User: The target is urease accessory protein UreE from Bacillales.

Target sequence: MIIEKIITNIEQMDSNEVKKRHIEKVYMESAHLMKRIQRVKTDHGNELGIRLKEHKDLVAGDVLYMDDKNMIVIDVLSDDLLVISPRDIKEMGTIAHQLGNRHLPAQFEDNDMFVQYDYLVEELLQQMEIPFKREDRKVKQAFRHIGHSHD

Starting minibinder: NIYEFGLSEKELEKIAKKIYKKTVKEVKKRLRESDDPERFRKRYLNYSIKPEFYELIEDYYEENFDPDNAEAAVDFVDQAYEPFEKYFRRSQ

Predicted structure:
């Protein structure tokens, strides 16, 4: 079976419509969200091809297949992240500039900055006394360097 | 098999090398600032170089083969990725 379009995202569905269906999952590394042509395997052992013509990244929760009883959904594997919580805009500006110079792609949510774990980044944060924590987290979007203007 | 599309492993490595070289001069300038150059290269590979390869492979199929044959497109890309990654591991 070849999937040529994303039907919807599970977060955009009515919860009752989700609950009435069996969910078959494609577990995917966050970096693979950038592949618009790829072969994948579901948690039921079914093999699928993805071939998207639109130049757009996959997103966690994207629905690849849906009928009255079943749906196939992308589920992103956790990344080992540093969750950085600067105390003010000066700290955010300072750490974002420092990590940008190291070519580390980041995601932002509220007042937090997320990067993938790196022990040298952890040491830098400790030296700068910027609040952070290390945690496993599923991201919704691939980490991309700013120079790639897909997002 | 990638050879079914008329491309040799050498041709795929040549394309991979071209893209890598476009970005490597920026990488080399910044490596001396890194305390762990191998981690820096790995991160840059994953976030800048690999997305370019995914797009290049996908575009190569669409330029050289039938873009409406979805099954062939998946087969080509699935077979082509390993030769590209092999080049990067050898070029480090």
């Amino acid at each position: 079976m070849i999937i040529e379009k994303i039907i919807t995202n599970i977060e955009q569905m009515d919860s009752n419509e989700v609950k009435k269906r069996h969910i078959e999952k494609v577990y995917m590394e966050s970096a693979h969200l950038m592949k618009r042509i790829q072969r994948v395997k579901t948690d039921h052992g079914n093999e699928l091809g993805i071939r998207l013509k639109e130049h757009k990244d996959l997103v966690a929760g994207d629905v690849l297949y849906m009928d009255d009883k079943n749906m196939i959904v992308i589920d992103v594997l956790s990344d080992d992240l540093l969750v950085i919580s600067p105390r003010d805009i000066k700290e955010m500006g300072t750490i974002a500039h420092q990590l940008g110079n190291r070519h580390l792609p980041a995601q932002f949510e509220d007042n937090d900055m997320f990067v993938q774990y790196d022990y040298l980044v952890e040491e830098l944060l400790q030296q700068m006394e910027i609040p952070f924590k290390r945690e496993d987290r599923k991201v919704k979007q691939a980490f991309r360097h700013i120079g790639h203007s897909h997002d | 098999n990638i050879y079914e599309f008329g491309l040799s492993e050498k041709e795929l490595e040549k394309i991979a090398k071209k893209i890598y070289k476009k970005t490597v001069k920026e990488v080399k300038k910044r490596l001396r600032e890194s305390d762990d150059p191998e981690r820096f290269r790995k991160r840059y590979l994953n976030y800048s170089i690999k997305p370019e390869f995914y797009e290049l492979i996908e575009d190569y199929y669409e330029e050289n083969f039938d873009p409406d044959n979805a099954e062939a497109a998946v087969d080509f890309v699935d077979q082509a990725y390993e030769p590209f990654e092999k080049y990067f591991r050898r070029s480090q």

All structures and binding outcomes here are predictions, with no experiments behind them.

Binder D68, in a loop, forms a salt bridge with target K53, and D78 in helix 3 forms one with target R39. Do D68→W and D78→W together reduce affinity?

Reply: Yes, predicted affinity drops sharply. The variant has no reliable placement on the target, so its contacts are unknown. Trading two charge pairs for bulky rings is a plausible cause, though their separate costs are unclear. The starting design remains the current lead.

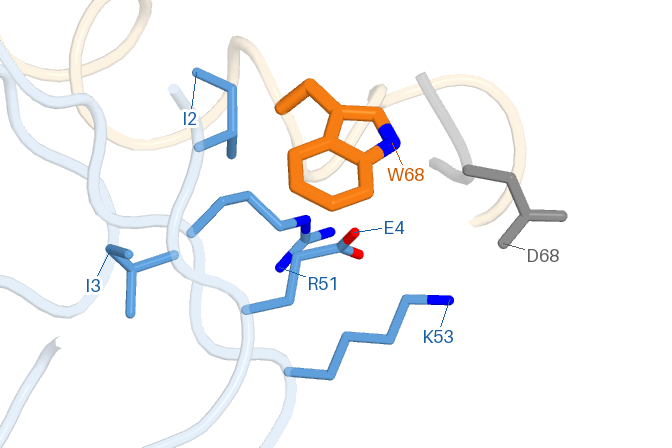
D68→W, overlaid on the earlier pose near target R51 and K53, with the old side chain gray, the new one orange and target residues blue. Dashes in these pictures mark polar contacts in a single prediction; the description keeps to bonds found in a majority of the models.

User: Binder Y44 in helix 2 rests against target H103. How would you characterise the effect of Y44→F?

Reply: Neutral: modelled binding is about the same, and the change is not kept. Phenylalanine lacks the hydroxyl and makes no consistent target contact, suggesting that the tyrosine contributes little.

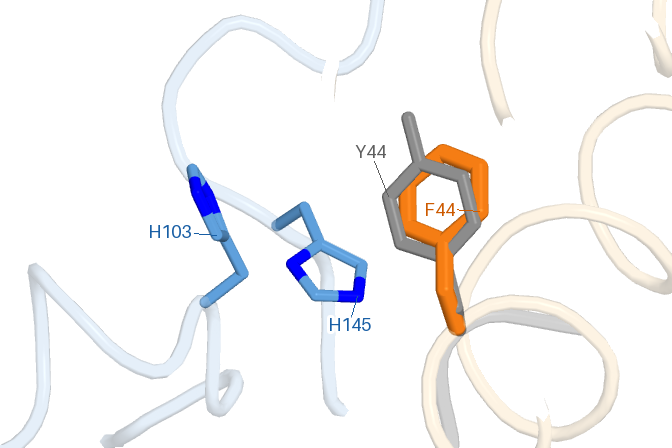
Y44→F with target H103 and H145.

User: Binder R43 in helix 2 touches target L104 and pairs with D118, while V74 in helix 3 sits against target I2, R39 and G49. Would a variant with R43→N and V74→I bind more weakly or more strongly?

Reply: More strongly, by prediction, and it becomes the current lead. N43 only grazes the old partners, and binder A70 loses target E4. I74 keeps the valine's contacts and adds target I37, I50 and R51. Its extra carbon probably fills out the packing against these strands, although neither change is tested alone.

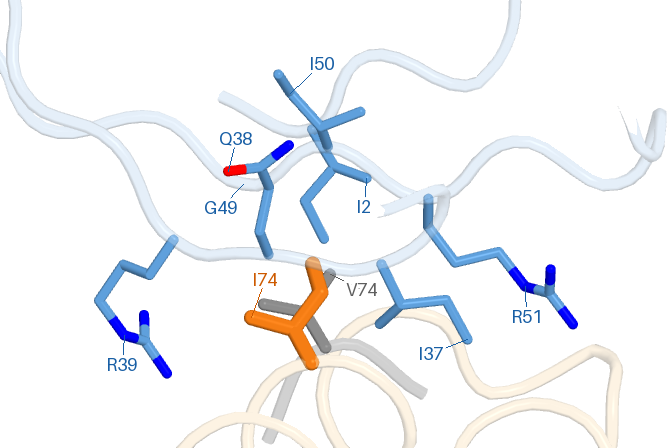
V74→I among target I2, I37, R39, G49, I50 and R51.

User: In helix 2, binder F40 now lies against target R102, L104 and L120, and Y44 has no stable partner. Are F40→W and Y44→L favourable or unfavourable?

Reply: Favourable in the predictions, and both carry forward. W40 extends the existing packing to target V121, L44 meets target H103, and binder D35 gains a backbone hydrogen bond with target N101. The larger ring and the leucine together seem to cover this partly hydrophobic patch better.

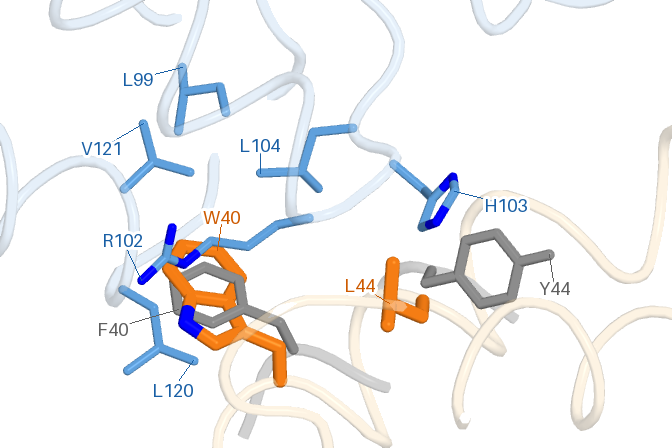
F40→W and Y44→L with target R102, H103, L104, L120 and V121.

User: Binder D68 still pairs with target K53. What happens to affinity with D68→Q?

Reply: Predicted affinity holds steady, so the current lead keeps D68. Glutamine hydrogen-bonds to the same lysine, suggesting that a neutral polar partner can stand in for the charge in this loop.

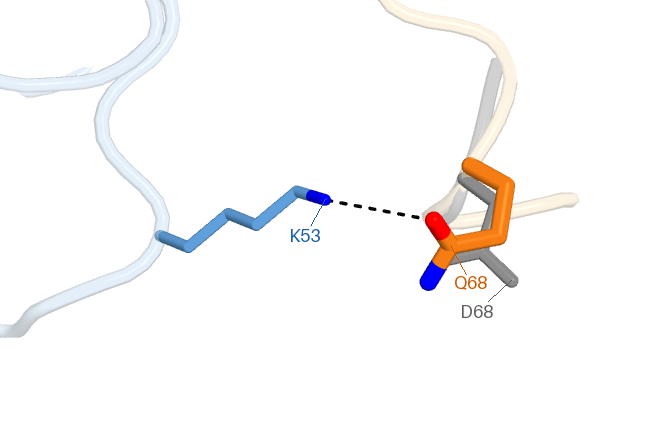
D68→Q beside target K53.

User: Along helix 2, binder Y47 contacts target L104 and P105, and P51 contacts target M34. Do Y47→F and P51→Y reduce affinity?

Reply: Yes, computed affinity decreases, and neither is kept. F47 lies against target P105 and Q116, and Y51 against target A31 and M34. Despite some new packing elsewhere, binder D35 loses its bond to target N101, and binder D59 its salt bridge with target R36. Accommodating the new rings may disturb these polar links.

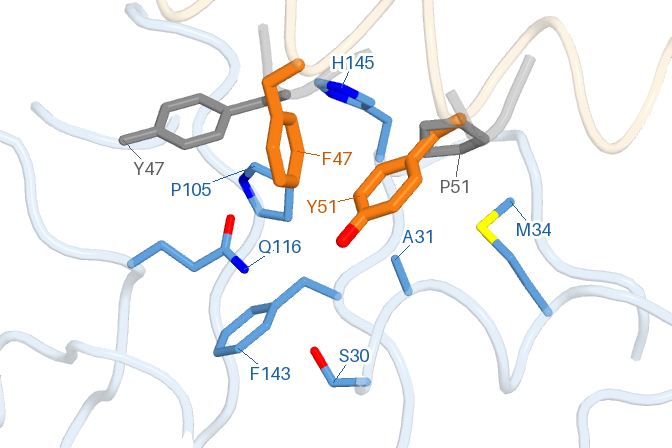
Y47→F and P51→Y with target A31, M34, P105 and Q116.

User: Binder P51 touches target M34, and Y81 in helix 3 leans on target K35. What is the effect of P51→D with Y81→Q?

Reply: Neutral: predicted binding is essentially unaltered, and the current lead stands. D51 keeps target M34 and hydrogen-bonds to H145, while Q81 only brushes target K35. Binder Y47 trades target L104 and P105 for H145, and the bond to target N101 goes. Gains and losses may cancel.

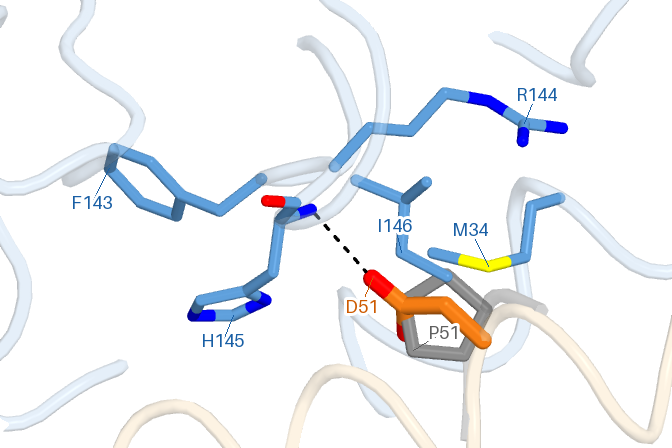
P51→D with target M34 and H145.

User: Binder S34, in a loop, touches target R102, and Y47 covers target L104 and P105. Would S34→G with Y47→K bind more weakly or more strongly than the current lead?

Reply: More weakly, the prediction says, so both are dropped. G34 has no lasting contact, while K47 turns to target D118 and the backbone of Y117. Binder D35 gains a salt bridge with target R102 but loses its bond to N101. Lost aromatic packing or a more flexible loop could be responsible.

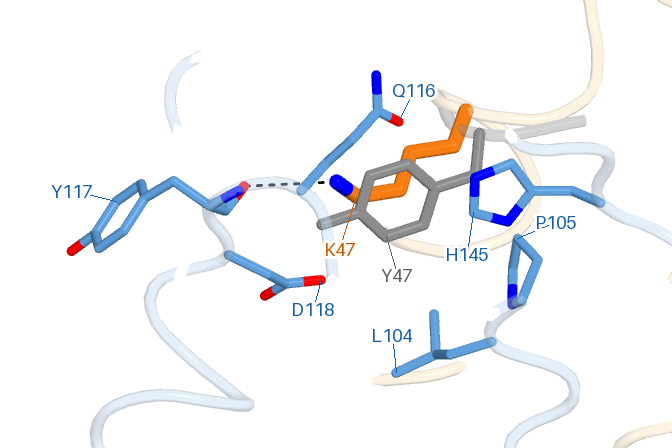
Y47→K with target L104, P105, Y117 and D118.

User: Binder R30 in helix 1 skims target H103 and H148, while W40 nestles among target R102, L104, L120 and V121. Is R30→S with W40→Q favourable or unfavourable?

Reply: Unfavourable for modelled binding, and the current lead stays. S30 has no regular partner, and Q40 replaces the ring's packing with a hydrogen bond to target D118. The binder shifts, and its R39 loses target L120 and E123. Uncovering the hydrophobic patch is a likely cause, though the serine may contribute.

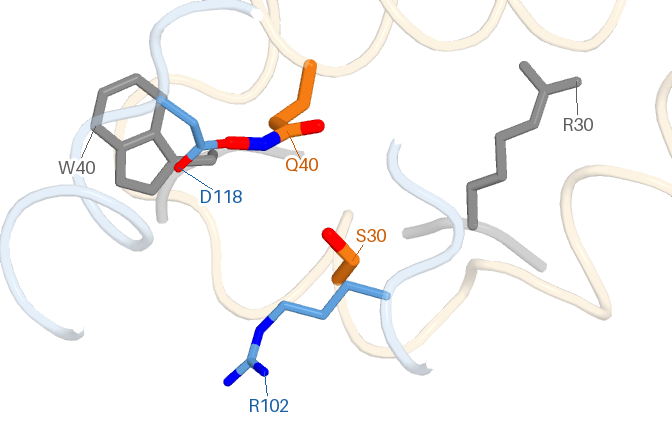
W40→Q and R30→S near target R102 and D118, with the old binder overlaid on the new pose.

User: Binder E62 in helix 2 forms salt bridges with target R36 and R51. What happens to affinity with E62→D?

Reply: Predicted affinity rises, making this variant the current lead. D62 keeps both bridges. Binder D59 gains a hydrogen bond to target H55, and binder A73 and L44 now reach target R51 and R102, respectively. The shorter acid may let the surfaces settle closer while preserving the charge pairing.

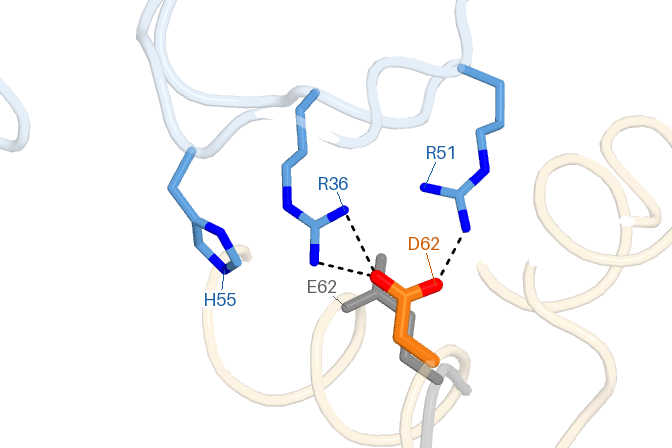
E62→D with target R36, R51 and H55.

User: Binder S48 in helix 2 has no consistent target contact, and P51 rests on target M34. Do S48→R and P51→M reduce affinity?

Reply: Yes, a large decrease is predicted, and neither is retained. R48 grazes target H103, M51 contacts target M34 and R144, and hydrogen bonds appear elsewhere. These contacts do not explain the loss.

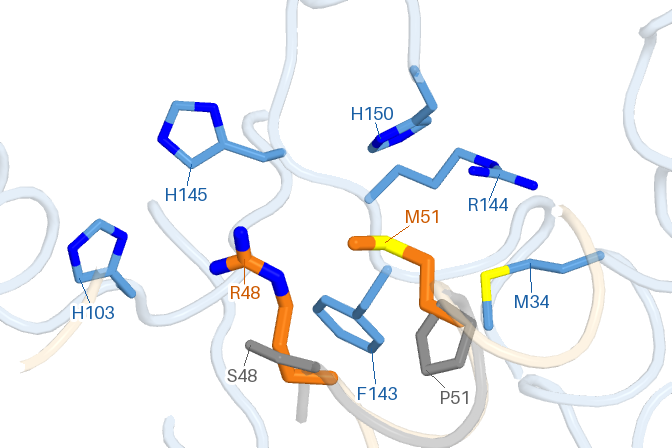
S48→R and P51→M with target M34, H103 and R144.

User: Binder R30 now touches and hydrogen-bonds to target H148, and D78 pairs with target R39. How would you characterise R30→M with D78→E?

Reply: Unfavourable: computed binding suffers, so the current lead is unchanged. M30 moves to target H103, while E78 keeps the salt bridge and adds packing against that arginine. Binder L44 loses target R102. That loss or the missing H148 bond may matter, but this variant cannot separate the two changes.

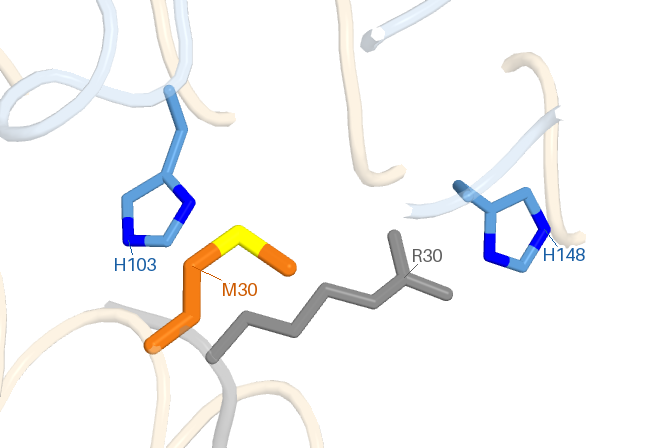
R30→M with target H103 and H148.

User: Binder N43 now touches and hydrogen-bonds to target D118, while S48 remains without a partner. Would N43→H with S48→R bind more weakly or more strongly?

Reply: Much weaker binding is expected, and both are discarded. H43 keeps the bond and adds target L104, R48 lies against target H145, and binder L44 loses target R102. The arginine is shared with the previous steep decline, which makes it the main suspect.

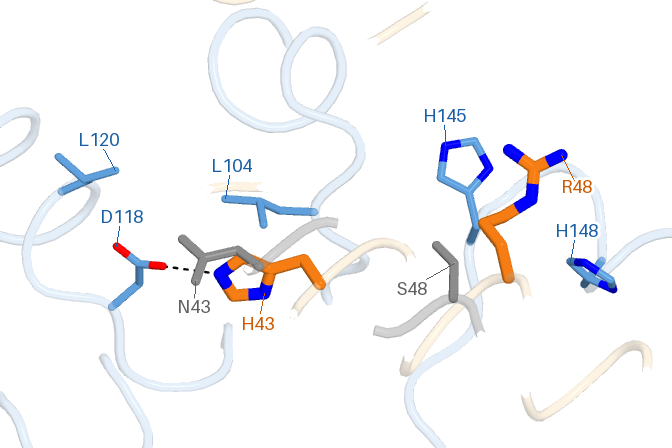
N43→H and S48→R with target L104, D118 and H145.

User: Is P51→M alone, replacing the binder proline that sits on target M34, favourable or unfavourable?

Reply: Unfavourable, as modelled, so proline stays. The binder adopts a different pose, with M51 against target I2, R39 and G49, the patch that binder I74 occupies in the current lead. A long, flexible hydrophobic side chain may encourage this competing arrangement. Proline itself seems dispensable, since the variant carrying aspartate fares about as well.

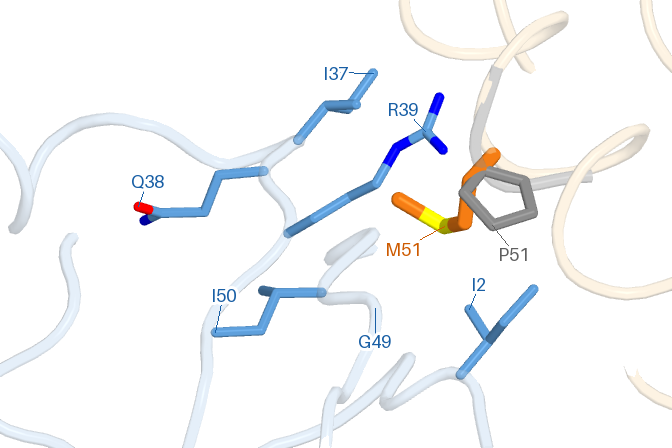
P51→M with target I2, R39 and G49, the old binder overlaid on the new pose.

User: What happens to affinity when S48→R alone replaces the binder's unpartnered serine?

Reply: Predicted affinity falls steeply, and serine stays. R48 again meets target H145, and binder L44 loses target R102. This change suffices for a large loss and probably drives the decline in both paired variants containing it. A long, positive side chain may fit poorly beside the target's histidine-rich tail, though the contacts do not establish why.

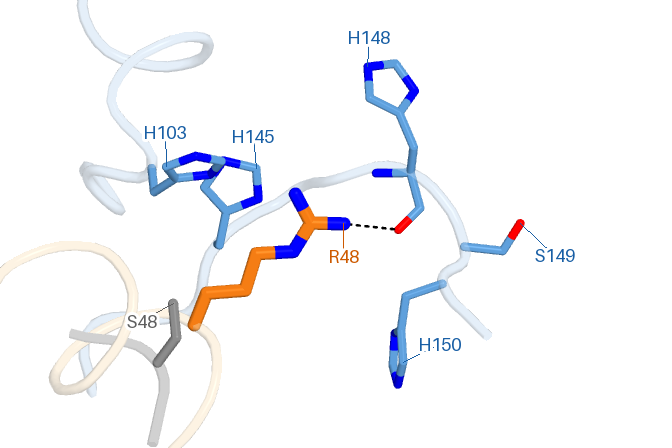
S48→R with target H103, H145, H148 and H150.

User: Binder N43 bonds to target D118. In the same helix, E58 lies along target K35, R36 and I37, hydrogen-bonds to the backbone of the latter two, and forms a salt bridge with R36. Do N43→R and E58→D reduce affinity?

Reply: Yes, affinity is predicted to decrease, and neither is adopted. R43 regains its salt bridge with target D118 and touches Y119 and L120. D58 loses the target K35 contact, the I37 backbone bond and the R36 bridge. Aspartate seems too short for this network, though the restored arginine may share the cost.

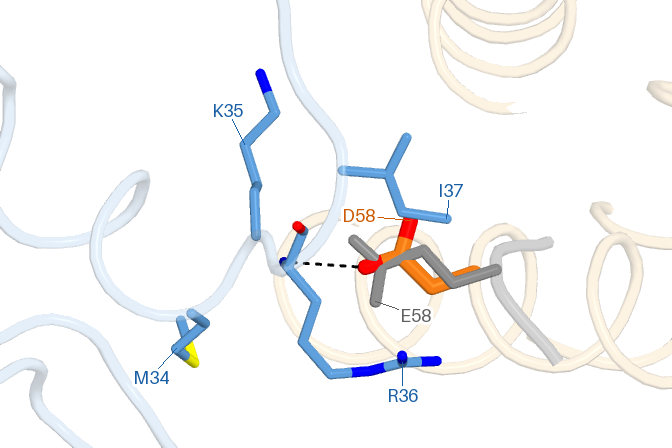
E58→D with target K35, R36 and I37.

User: Binder D78 still forms its salt bridge with target R39. What is the effect of D78→E alone?

Reply: Unfavourable: modelled binding weakens, so aspartate stays. E78 keeps the bridge and adds packing on that arginine. Binder E52 gains target H148, but binder L44 loses target R102. The local contacts do not explain the decline; the longer acid may subtly alter how the binder sits.

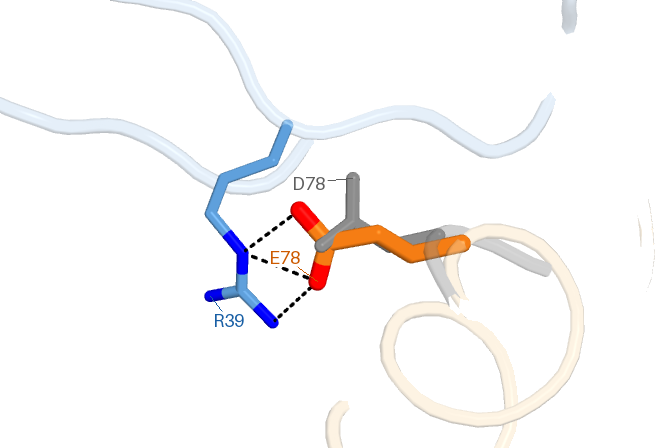
D78→E beside target R39.

User: Which design is best overall?

Reply: The current lead, carrying F40→W, R43→N, Y44→L, E62→D and V74→I. It is predicted to bind far better than the starting design, and its interface is modelled with confidence.

Final sequence: NIYEFGLSEKELEKIAKKIYKKTVKEVKKRLRESDDPERWRKNLLNYSIKPEFYELIEDYYDENFDPDNAEAAIDFVDQAYEPFEKYFRRSQ

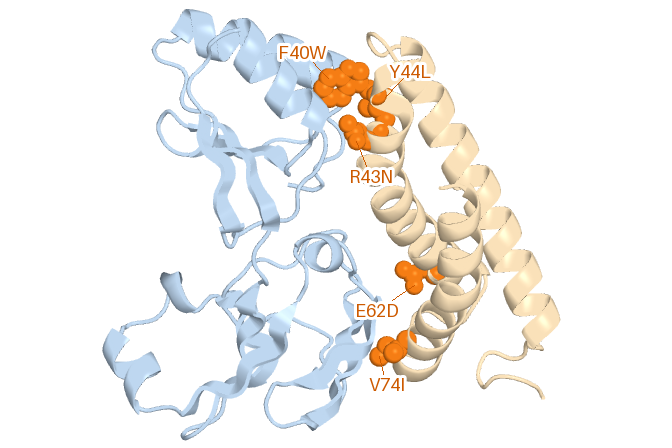
The final complex, with the target pale blue, the binder pale orange and side chains that differ from the start as orange spheres.

User: What does this target want from a binder?

Reply: The predictions favour good coverage of two hydrophobic patches. Binder I74, flanked by A70, A73 and V77, covers the area around target I2, I37 and G49. Binder W40, L44 and Y47 supply aromatic and aliphatic surface for target R102, H103, L104, L120 and V121, with N43 bonding to target D118 alongside. The gains at both patches come from paired changes, so individual credit remains uncertain.

They also favour acids of suitable length facing the target's basic residues: aspartate at binder 62 for target R36 and R51, aspartate at 78 for target R39, and probably glutamate at 58 to reach both target R36 and the neighbouring backbone. At binder 68, aspartate or glutamine serves target K53.

In the binder, the predictions argue against arginine at 48, where a small serine is preferred, and against methionine at 51 or glutamate at 78. They also disfavour tryptophans at 68 and 78 together, and variants that give up the rings at 40 or 47. New contacts alone are a poor guide, since several variants gain them and still lose predicted affinity.